A binder to this site on the LppP/LprE lipoprotein from Actinoplanes has to grip a surface built largely from prolines, alanines and glycines. Such residues offer few charges to pair with and no side-chain hydrogen bonds, leaving mostly small nonpolar groups and the peptide backbone, spread over helices, strands and loops.

Target sequence: MTIPHLRVPRLLRHCAVAVTCLLPATAAVAHAAPQSPPPADETTTAPAPPAKLSPAQRKVLTDATRRFRDVDEALAAGYLATDQCVPGMGWHYAHPGLSAGDAIDPVWPEVLLYVPGRDGTPRLVGVEYFKADADQDLNTDTDRPTLFGHPFDGPMAGHEMPPGAPPMPAHYDLHVWLYLTNPAGQLTNENPRIICP

Starting nanobody (VHH) sequence: DVQLVESGGGLVQPGGSLRLSCAASGFTEDEAIQGWFRQAPGKEREFIGAILDPLGMRFYAVSEWGRFTISRDNSKNTLYLQMNSLRPEDTAVYYCAANPEPKKFSVATVMYWGQGTLVTVSS

A model of the two together, with the target as the first chain:
Amino acid sequence: MTIPHLRVPRLLRHCAVAVTCLLPATAAVAHAAPQSPPPADETTTAPAPPAKLSPAQRKVLTDATRRFRDVDEALAAGYLATDQCVPGMGWHYAHPGLSAGDAIDPVWPEVLLYVPGRDGTPRLVGVEYFKADADQDLNTDTDRPTLFGHPFDGPMAGHEMPPGAPPMPAHYDLHVWLYLTNPAGQLTNENPRIICP
Amino acid sequence: DVQLVESGGGLVQPGGSLRLSCAASGFTEDEAIQGWFRQAPGKEREFIGAILDPLGMRFYAVSEWGRFTISRDNSKNTLYLQMNSLRPEDTAVYYCAANPEPKKFSVATVMYWGQGTLVTVSS
């Protein structure tokens, strides 16, 4: 059965409310003094920094995936060269069997992300983990997966698709920029260094 | 148990269009991948595109992007390949393929093949 195209009628996000930020003209100033941090109150803890993998976790992933820098190894392992370049993400080489499964295995990403190298040969830039949203309802997230404890993004109706491509089903995903640093964060979905031709 | 029967091949002029059909029977698994490959004379069989059910995810070979479209009529258990802007190099035998275990979908790992339908693009 084909998943229907999900339509999201969002006008503008309104933070209409919102915006109230009034701003603070803080006179702030000060160059930070070197002090011990005060004890944190759990209800007022500062936002966490962007998530990233530990060095050991990243090594598990790079050990498992460095062979796919040779795109022929990815094809032999069952990944399909499937789409056009998506700005901020690259070309998706997706593994349909892994995409069908519910399990997330760190050493078997559902998607490998490529850009063209200088000679046109695909260059591996990262990996993506993917799980279809079991109920296809963008308003529920009871089956959100994690990778090493990091929650996936979603649920979402679909990525930017190349013109003419059908939309993806509703899903969760997590991008890991193992081979081309994402200045916005290792686990942040879009990498501004990825430019499509 | 699974049988795949292609139809719709034939002779078509360059620039023309053709729609191939693949009627499947015995294919009742909740999760499966179905798709199209082709084999031109003297060449290896190559992947064209596929649908992963029941999600409806579609996969297309990069080289055929924009000219070929896969669709499916669930009520008839029939997979289609719409081919537009055909060129003489699209001349090949086109094969429907299916795996009830969608872990792999390559020439070496497809479990069920159709007999193929010949498409000839020639003036």
């Amino acid at each position: 059965m084909t998943i229907p195209h999900l339509r999201v009628p969002r006008l503008l996000r309104h933070c209409a409310v919102a915006v109230t930020c009034l701003l603070p003209a803080t006179a702030a100033v000060a160059h930070a003094a070197p002090q011990s941090p005060p004890p944190a109150d759990e209800t007022t803890t500062a936002p966490a920094p962007p998530a990233k993998l530990s060095p050991a976790q990243r090594k598990v992933l790079t050990d498992a995936t460095r062979r796919f820098r040779d795109v022929d190894e990815a094809l032999a392992a069952g990944y399909l060269a499937t789409d056009q370049c998506v700005p901020g993400m690259g070309w998706h080489y997706a593994h349909p069997g892994l995409s069908a499964g519910d399990a997330i295995d760190p050493v078997w990403p559902e998607v490998l992300l490529y850009v063209p190298g200088r000679d046109g040969t695909p260059r591996l830039v990262g990996v993506e983990y993917f799980k279809a949203d079991a109920d296809q309802d963008l308003n529920t997230d009871t089956d959100r997966p994690t990778l090493f404890g990091h929650p996936f993004d979603g649920p979402m109706a679909g990525h930017e698709m190349p013109p003419g491509a059908p939309p993806m089903p509703a899903h969760y995903d997590l991008h890991v920029w193992l081979y081309l640093t994402n200045p916005a964060g290792q686990l942040t979905n879009e990498n501004p260094r990825i430019i499509c031709p | 148990d699974v049988q795949l029967v292609e139809s719709g091949g034939g002779l078509v002029q360059p620039g023309g269009s053709l729609r191939l059909s693949c009627a499947a029977s015995g294919f009742t698994e909740d999760e499966a991948i179905q798709g199209w490959f082709r084999q031109a004379p003297g060449k290896e069989r190559e992947f064209i595109g596929a649908i992963l059910d029941p999600l409806g995810m579609r996969f297309y070979a990069v080289s055929e992007w924009g000219r070929f479209t896969i669709s499916r009529d669930n009520s008839k258990n029939t997979l289609y390949l719409q081919m537009n802007s055909l060129r003489p190099e699209d001349t090949a035998v086109y094969y429907c393929a299916a795996n009830p275990e969608p872990k792999k979908f390559s020439v070496a790992t497809v479990m069920y093949w159709g007999q193929g339908t010949l498409v000839t693009v020639s003036s």

All structures and outcomes described here were predicted by a model, and none was measured in an experiment. Residues are numbered sequentially along each chain, without an antibody numbering scheme.

In the starting complex, nanobody residues I33, L52 and F59 converged on target P96, and framework residues F47 and W65 lay against target L80 and Q84, respectively. CDR3 formed hydrogen bonds with target H95 and G97. Each round introduced mutations into the template, meaning the best design up to that point, and the variant was compared with it.

## Round 1: K103->S

K103 in CDR3, which formed a backbone hydrogen bond with target H95, was replaced by serine. The variant was a better predicted binder and became the template. The pose shifted, leaving S103 in only light contact with target G78, H95 and G97. A small, neutral side chain may have been easier to accommodate here than lysine, despite the lost hydrogen bond.

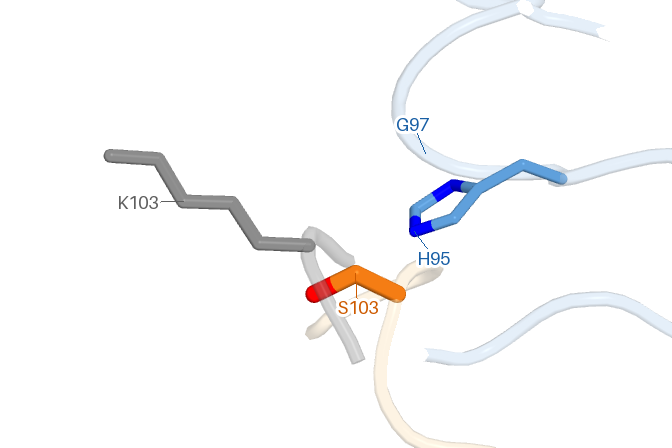
K103->S beside target H95 and G97, with the old side chain in gray, the new one in orange and target residues in blue. Only one of the repeated predictions is pictured each time, with dashes for its possible hydrogen bonds; the text counts only contacts that most of the models share.

## Round 2: L52->I

L52 in CDR2 rested against target P96 and A100 and was changed to its isomer, isoleucine. The modelled interaction became far weaker, and leucine was retained. No reliable pose emerged. Moving the branch closer to the backbone probably spoiled the fit, since size and hydrophobicity scarcely changed.

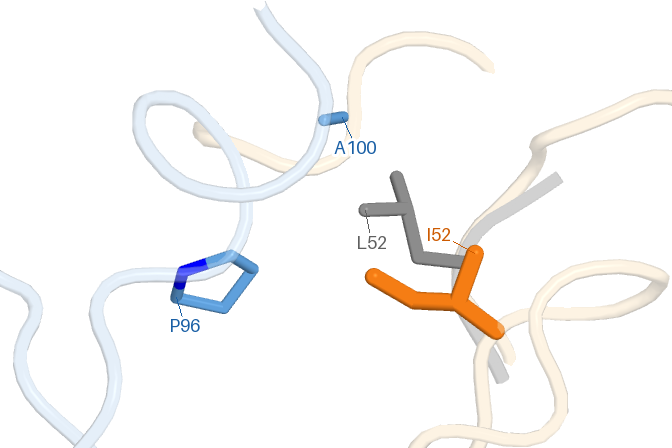
L52->I with target P96 and A100.

## Round 3: E31->W and I33->V

Two CDR1 residues changed together: E31, which grazed target A100, and I33, which lay against target P96. By the model, the double mutant was much less likely to bind, and neither mutation was kept. It could not be placed with confidence. The bulk of tryptophan or the shorter reach of valine could have been responsible, but their effects were not separated.

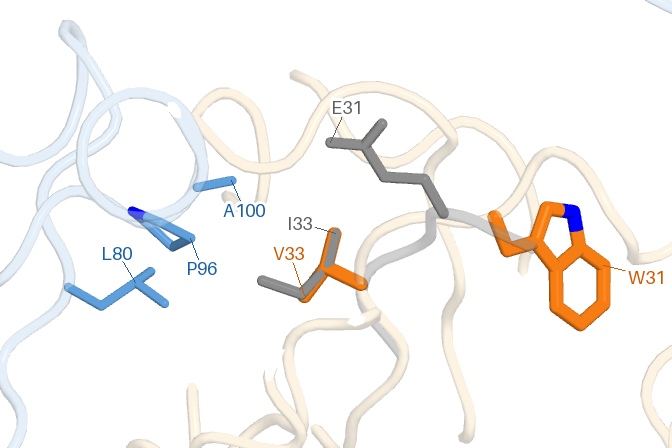
E31->W and I33->V, overlaid on the template's pose, with target L80, P96 and A100.

## Round 4: I33->R

Nanobody I33, in contact with target P96, was next mutated alone to arginine. This variant underperformed severely in silico and was set aside. Its binding geometry was uncertain, but a long, charged side chain was plausibly a poor substitute for a compact hydrocarbon against a proline ring.

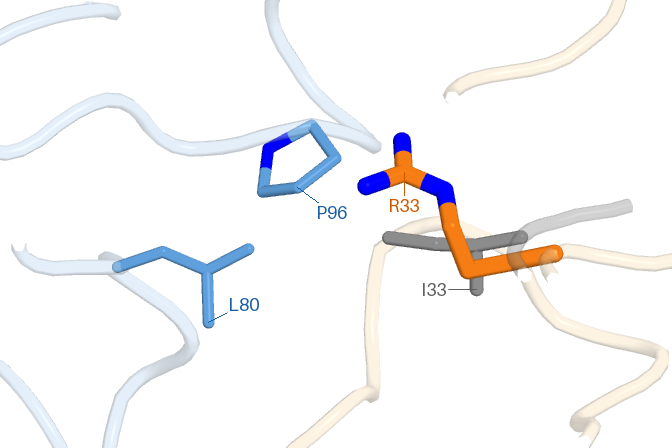
I33->R, overlaid on the template's pose, with target L80 and P96.

## Round 5: F59->L

F59 in CDR2, which spanned target L80, T82, A94 and P96, was replaced by leucine. The mutation was expected to reduce affinity sharply, so phenylalanine stayed. The model found no dependable arrangement of the complex. Leucine, although hydrophobic, probably lacked the broad, flat face needed to cover these residues at once.

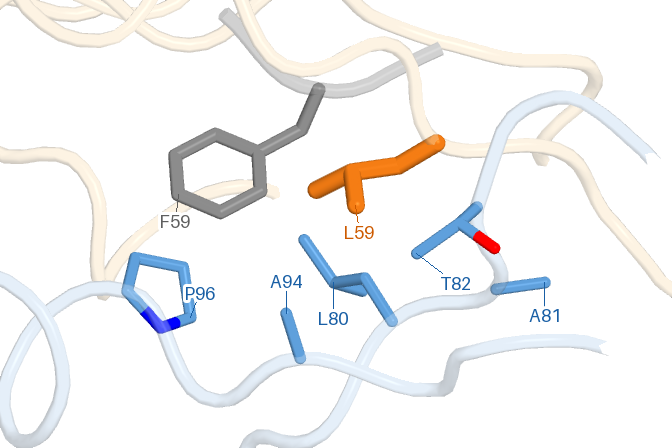
F59->L among target L80, A81, T82, A94 and P96.

## Round 6: Y112->V

Y112 in CDR3 had no persistent contact with the target and was changed to valine. The result was a poorer predicted binder, and the template stood. V112 likewise made no lasting contact, but the pose moved and nanobody F59 lost its packing against target L80. The effect was presumably indirect, perhaps because tyrosine helped support the conformation of CDR3.

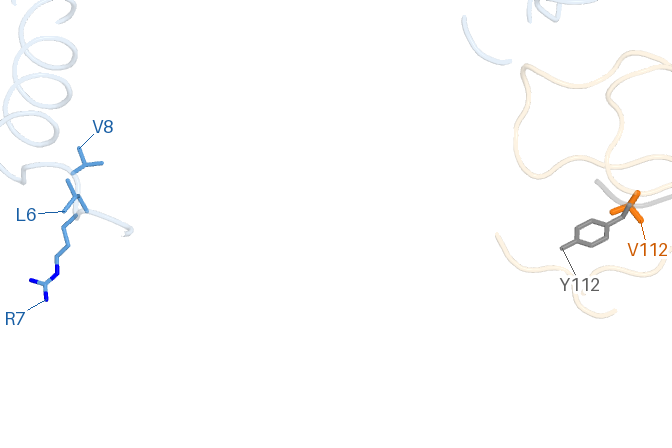
Y112->V with target L6, R7 and V8.

## Round 7: L55->D

Aspartate replaced L55, a CDR2 residue that leaned on target P169. Binding became far less likely, by the model, and the mutation was dropped. No trustworthy pose was obtained. Aspartate would have removed a nonpolar contact and brought a strongly hydrated charge next to a proline ring that could not compensate for it, which may explain the loss.

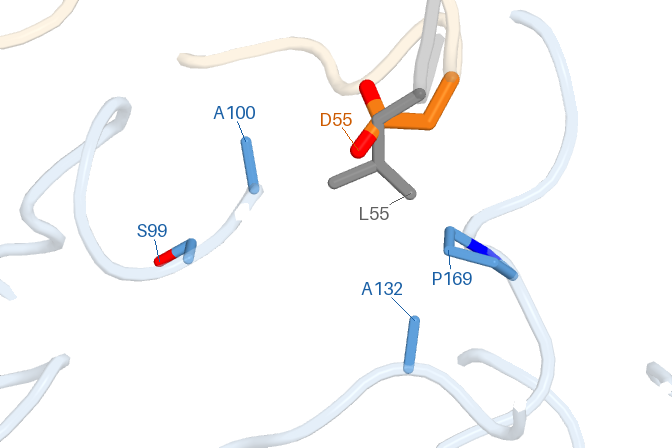
L55->D with target S99, A100, A132 and P169.

## Round 8: S103->H

Nanobody S103, in glancing contact with target G78, H95 and G97, was mutated to histidine. The modelled interaction weakened greatly, and serine was kept. The variant's position on the target was unresolved. Taken with the earlier comparison of lysine and serine, this suggested that the position had little room for a large side chain.

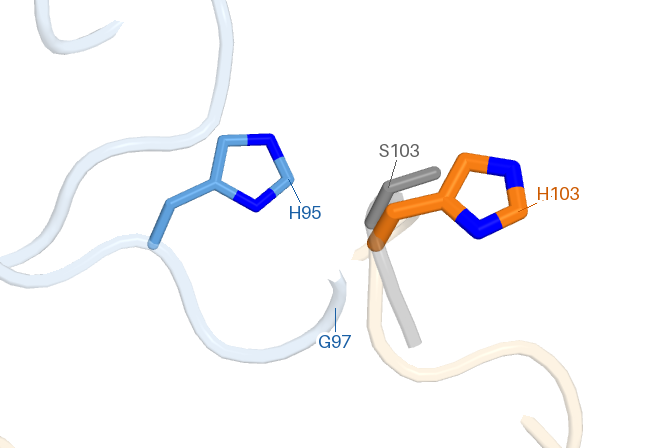
S103->H beside target H95 and G97.

## Round 9: M57->V

M57 in CDR2 reached target S99, F130 and P169 and was shortened to valine. The variant was a much poorer predicted binder and was not carried forward. It yielded no convincing complex. Long, flexible methionine could contact separate segments of the target chain, a span that the short, branched valine probably could not match.

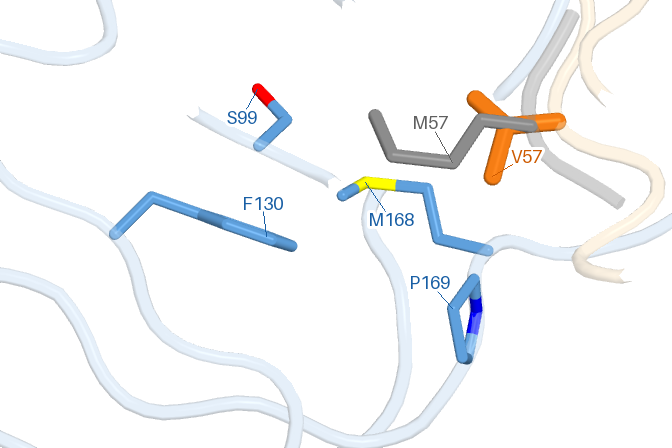
M57->V, overlaid on the template's pose, with target S99, F130, M168 and P169.

## Round 10: L55->Y

Nanobody L55, still against target P169, was this time changed to tyrosine. The variant underperformed in silico, though less severely than the aspartate mutant, and leucine remained. Again the pose could not be assigned reliably. Tyrosine may have preserved some nonpolar contact while being too bulky, and both results were consistent with a preference for a medium-sized aliphatic residue.

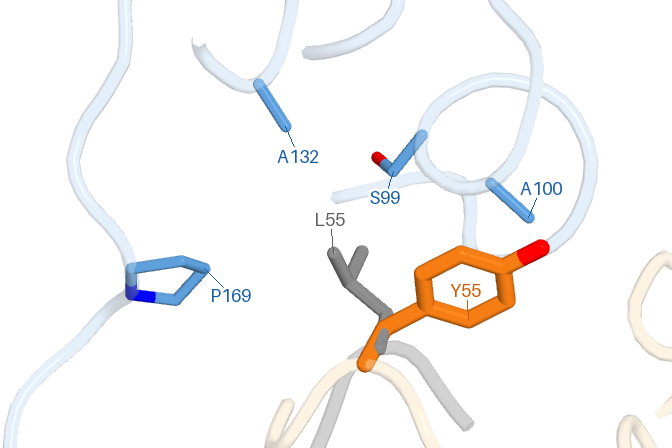
L55->Y, overlaid on the template's pose, with target S99, A100, A132 and P169.

## Round 11: K104->Q

K104 in CDR3, which had no stable partner on the target, was replaced by glutamine. This mutation was expected to enhance affinity greatly, and it joined S103 in the new template.

Q104 formed a hydrogen bond to the backbone of target A77 and settled against target G78. As the pose shifted, nanobody Y60 gained a backbone-to-backbone hydrogen bond with target A81, and nanobody P102 met target A100. Nanobody R58 moved from target P166 to A165, while nanobody M57 and Y60 lost contact with target F130 and P162, respectively. A neutral amide suits an alanine-glycine stretch whose only polar groups are in the backbone, so the gain probably reflected both the bond from Q104 and the reseated interface.

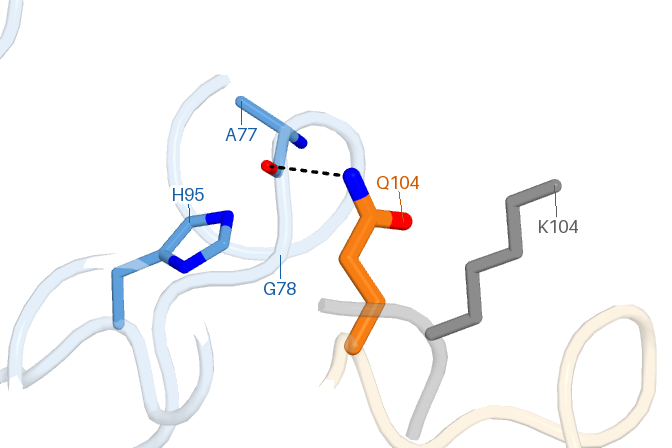
K104->Q with target A77, G78 and H95.

## Round 12: P54->W and F105->L

P54 in CDR2 and F105 in CDR3, which brushed target P169 and L80, respectively, were mutated together. The modelled interaction got weaker, and both mutations were discarded. W54 lay against target A100, whereas L105 had no consistent contact. Nanobody L55 and M57 gained packing with target A100 and F130, respectively, but the hydrogen bond from Q104 to target A77 disappeared. That loss may have outweighed the added packing, although it could not be assigned to either mutation.

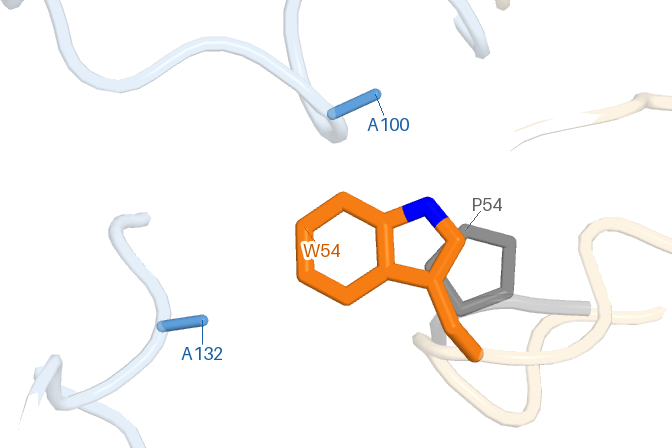
P54->W with target A100 and A132.

## Round 13: S103->D

Nanobody S103, which now skimmed target P96 and G97, was changed to aspartate. The model made this variant far less likely to bind, so serine was again retained. In a shifted pose, D103 made only marginal contact with target L6, R7, H95 and G97. Nanobody R58 regained target P166 and nanobody P102 traded target A100 for G97, while W65 lost target T82 and Q104 lost its bond to target A77. A negative charge so close to the target may have displaced CDR3, and with it the neighbouring glutamine.

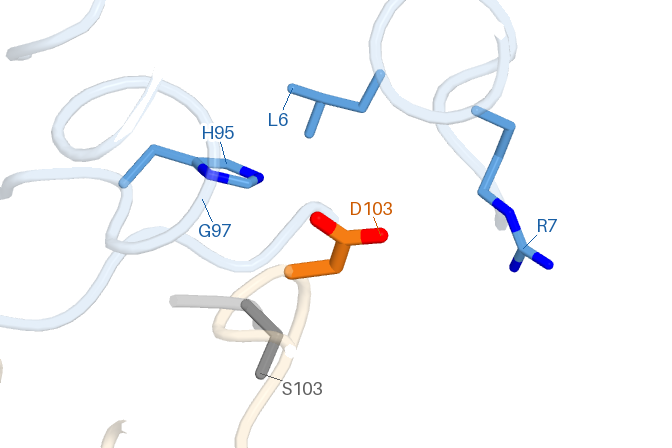
S103->D with target L6, R7, H95 and G97.

## Round 14: E29->F and P54->S

E29 in CDR1, with no sustained target contact, was mutated together with P54 in CDR2, which lightly touched target P169. The double mutant outperformed the template in silico and replaced it. F29 made no regular contact, and S54 still only grazed target P169. Nearby, nanobody D53 and L55 gained packing against target P166 and A100, respectively, while W65 lost target T82. Removing the proline may have let CDR2 adjust, but neither mutation was tested alone, and the contacts revealed no role for F29.

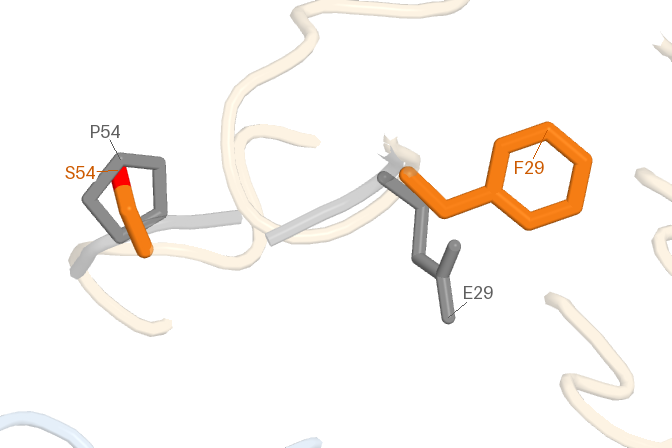
P54->S and E29->F, with no target residue close enough to be drawn.

## Round 15: F105->M

F105 in CDR3, in slight contact with target L80, was replaced by methionine. The mutation was expected to reduce affinity and was not adopted. M105 touched target L80 just as lightly, but nanobody W65 lost its packing against target W91. The local contacts did not explain the result, although the rigid ring may have helped to position the surrounding residues.

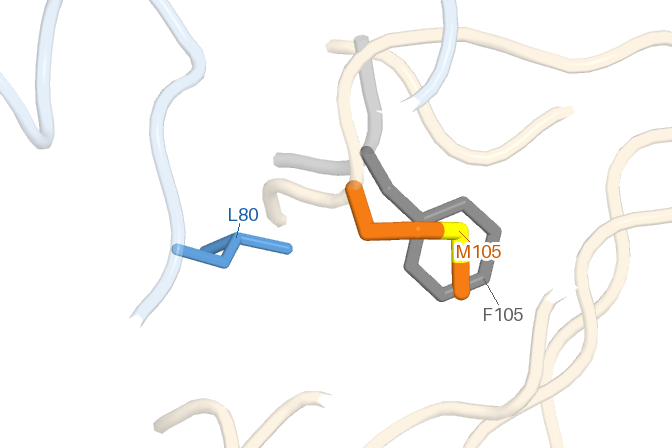
F105->M beside target L80.

## The final design and what the predictions favored

The best design overall carried E29->F, P54->S, K103->S and K104->Q. It was a far better predicted binder than the starting nanobody, and its interface was modelled with confidence.

Final sequence: DVQLVESGGGLVQPGGSLRLSCAASGFTFDEAIQGWFRQAPGKEREFIGAILDSLGMRFYAVSEWGRFTISRDNSKNTLYLQMNSLRPEDTAVYYCAANPEPSQFSVATVMYWGQGTLVTVSS

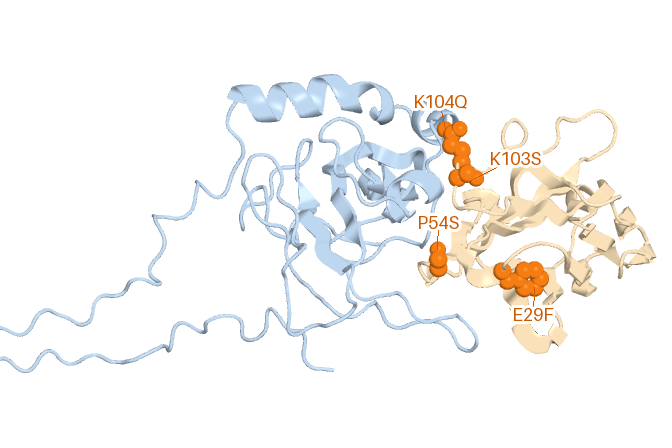
The whole final complex, with the target in pale blue, the nanobody in pale orange and the side chains that differ from the start as orange spheres.

The predictions favored a closely fitted hydrophobic core around target P96, supplied by nanobody I33, L52 and an aromatic F59 that also covered target L80, T82 and A94. Beside it, they favored leucine at nanobody position 55, against target S99, A100 and F130, and flexible methionine at 57. Framework F47 and W65 extended the packing to target L80 and W91, among others, and Y60 paired with the backbone of target A81, although these positions were not varied.

In CDR3, the model preferred a small, neutral residue at 103, a glutamine at 104 able to reach the backbone of target A77, and phenylalanine at 105 and tyrosine at 112 despite their scant contact. It disfavored charge at nanobody positions 33, 55 and 103, bulky rings at 55 and 103, branching near the backbone at 52 and 57, loss of the ring at 59, and extra packing gained at the expense of the Q104 hydrogen bond.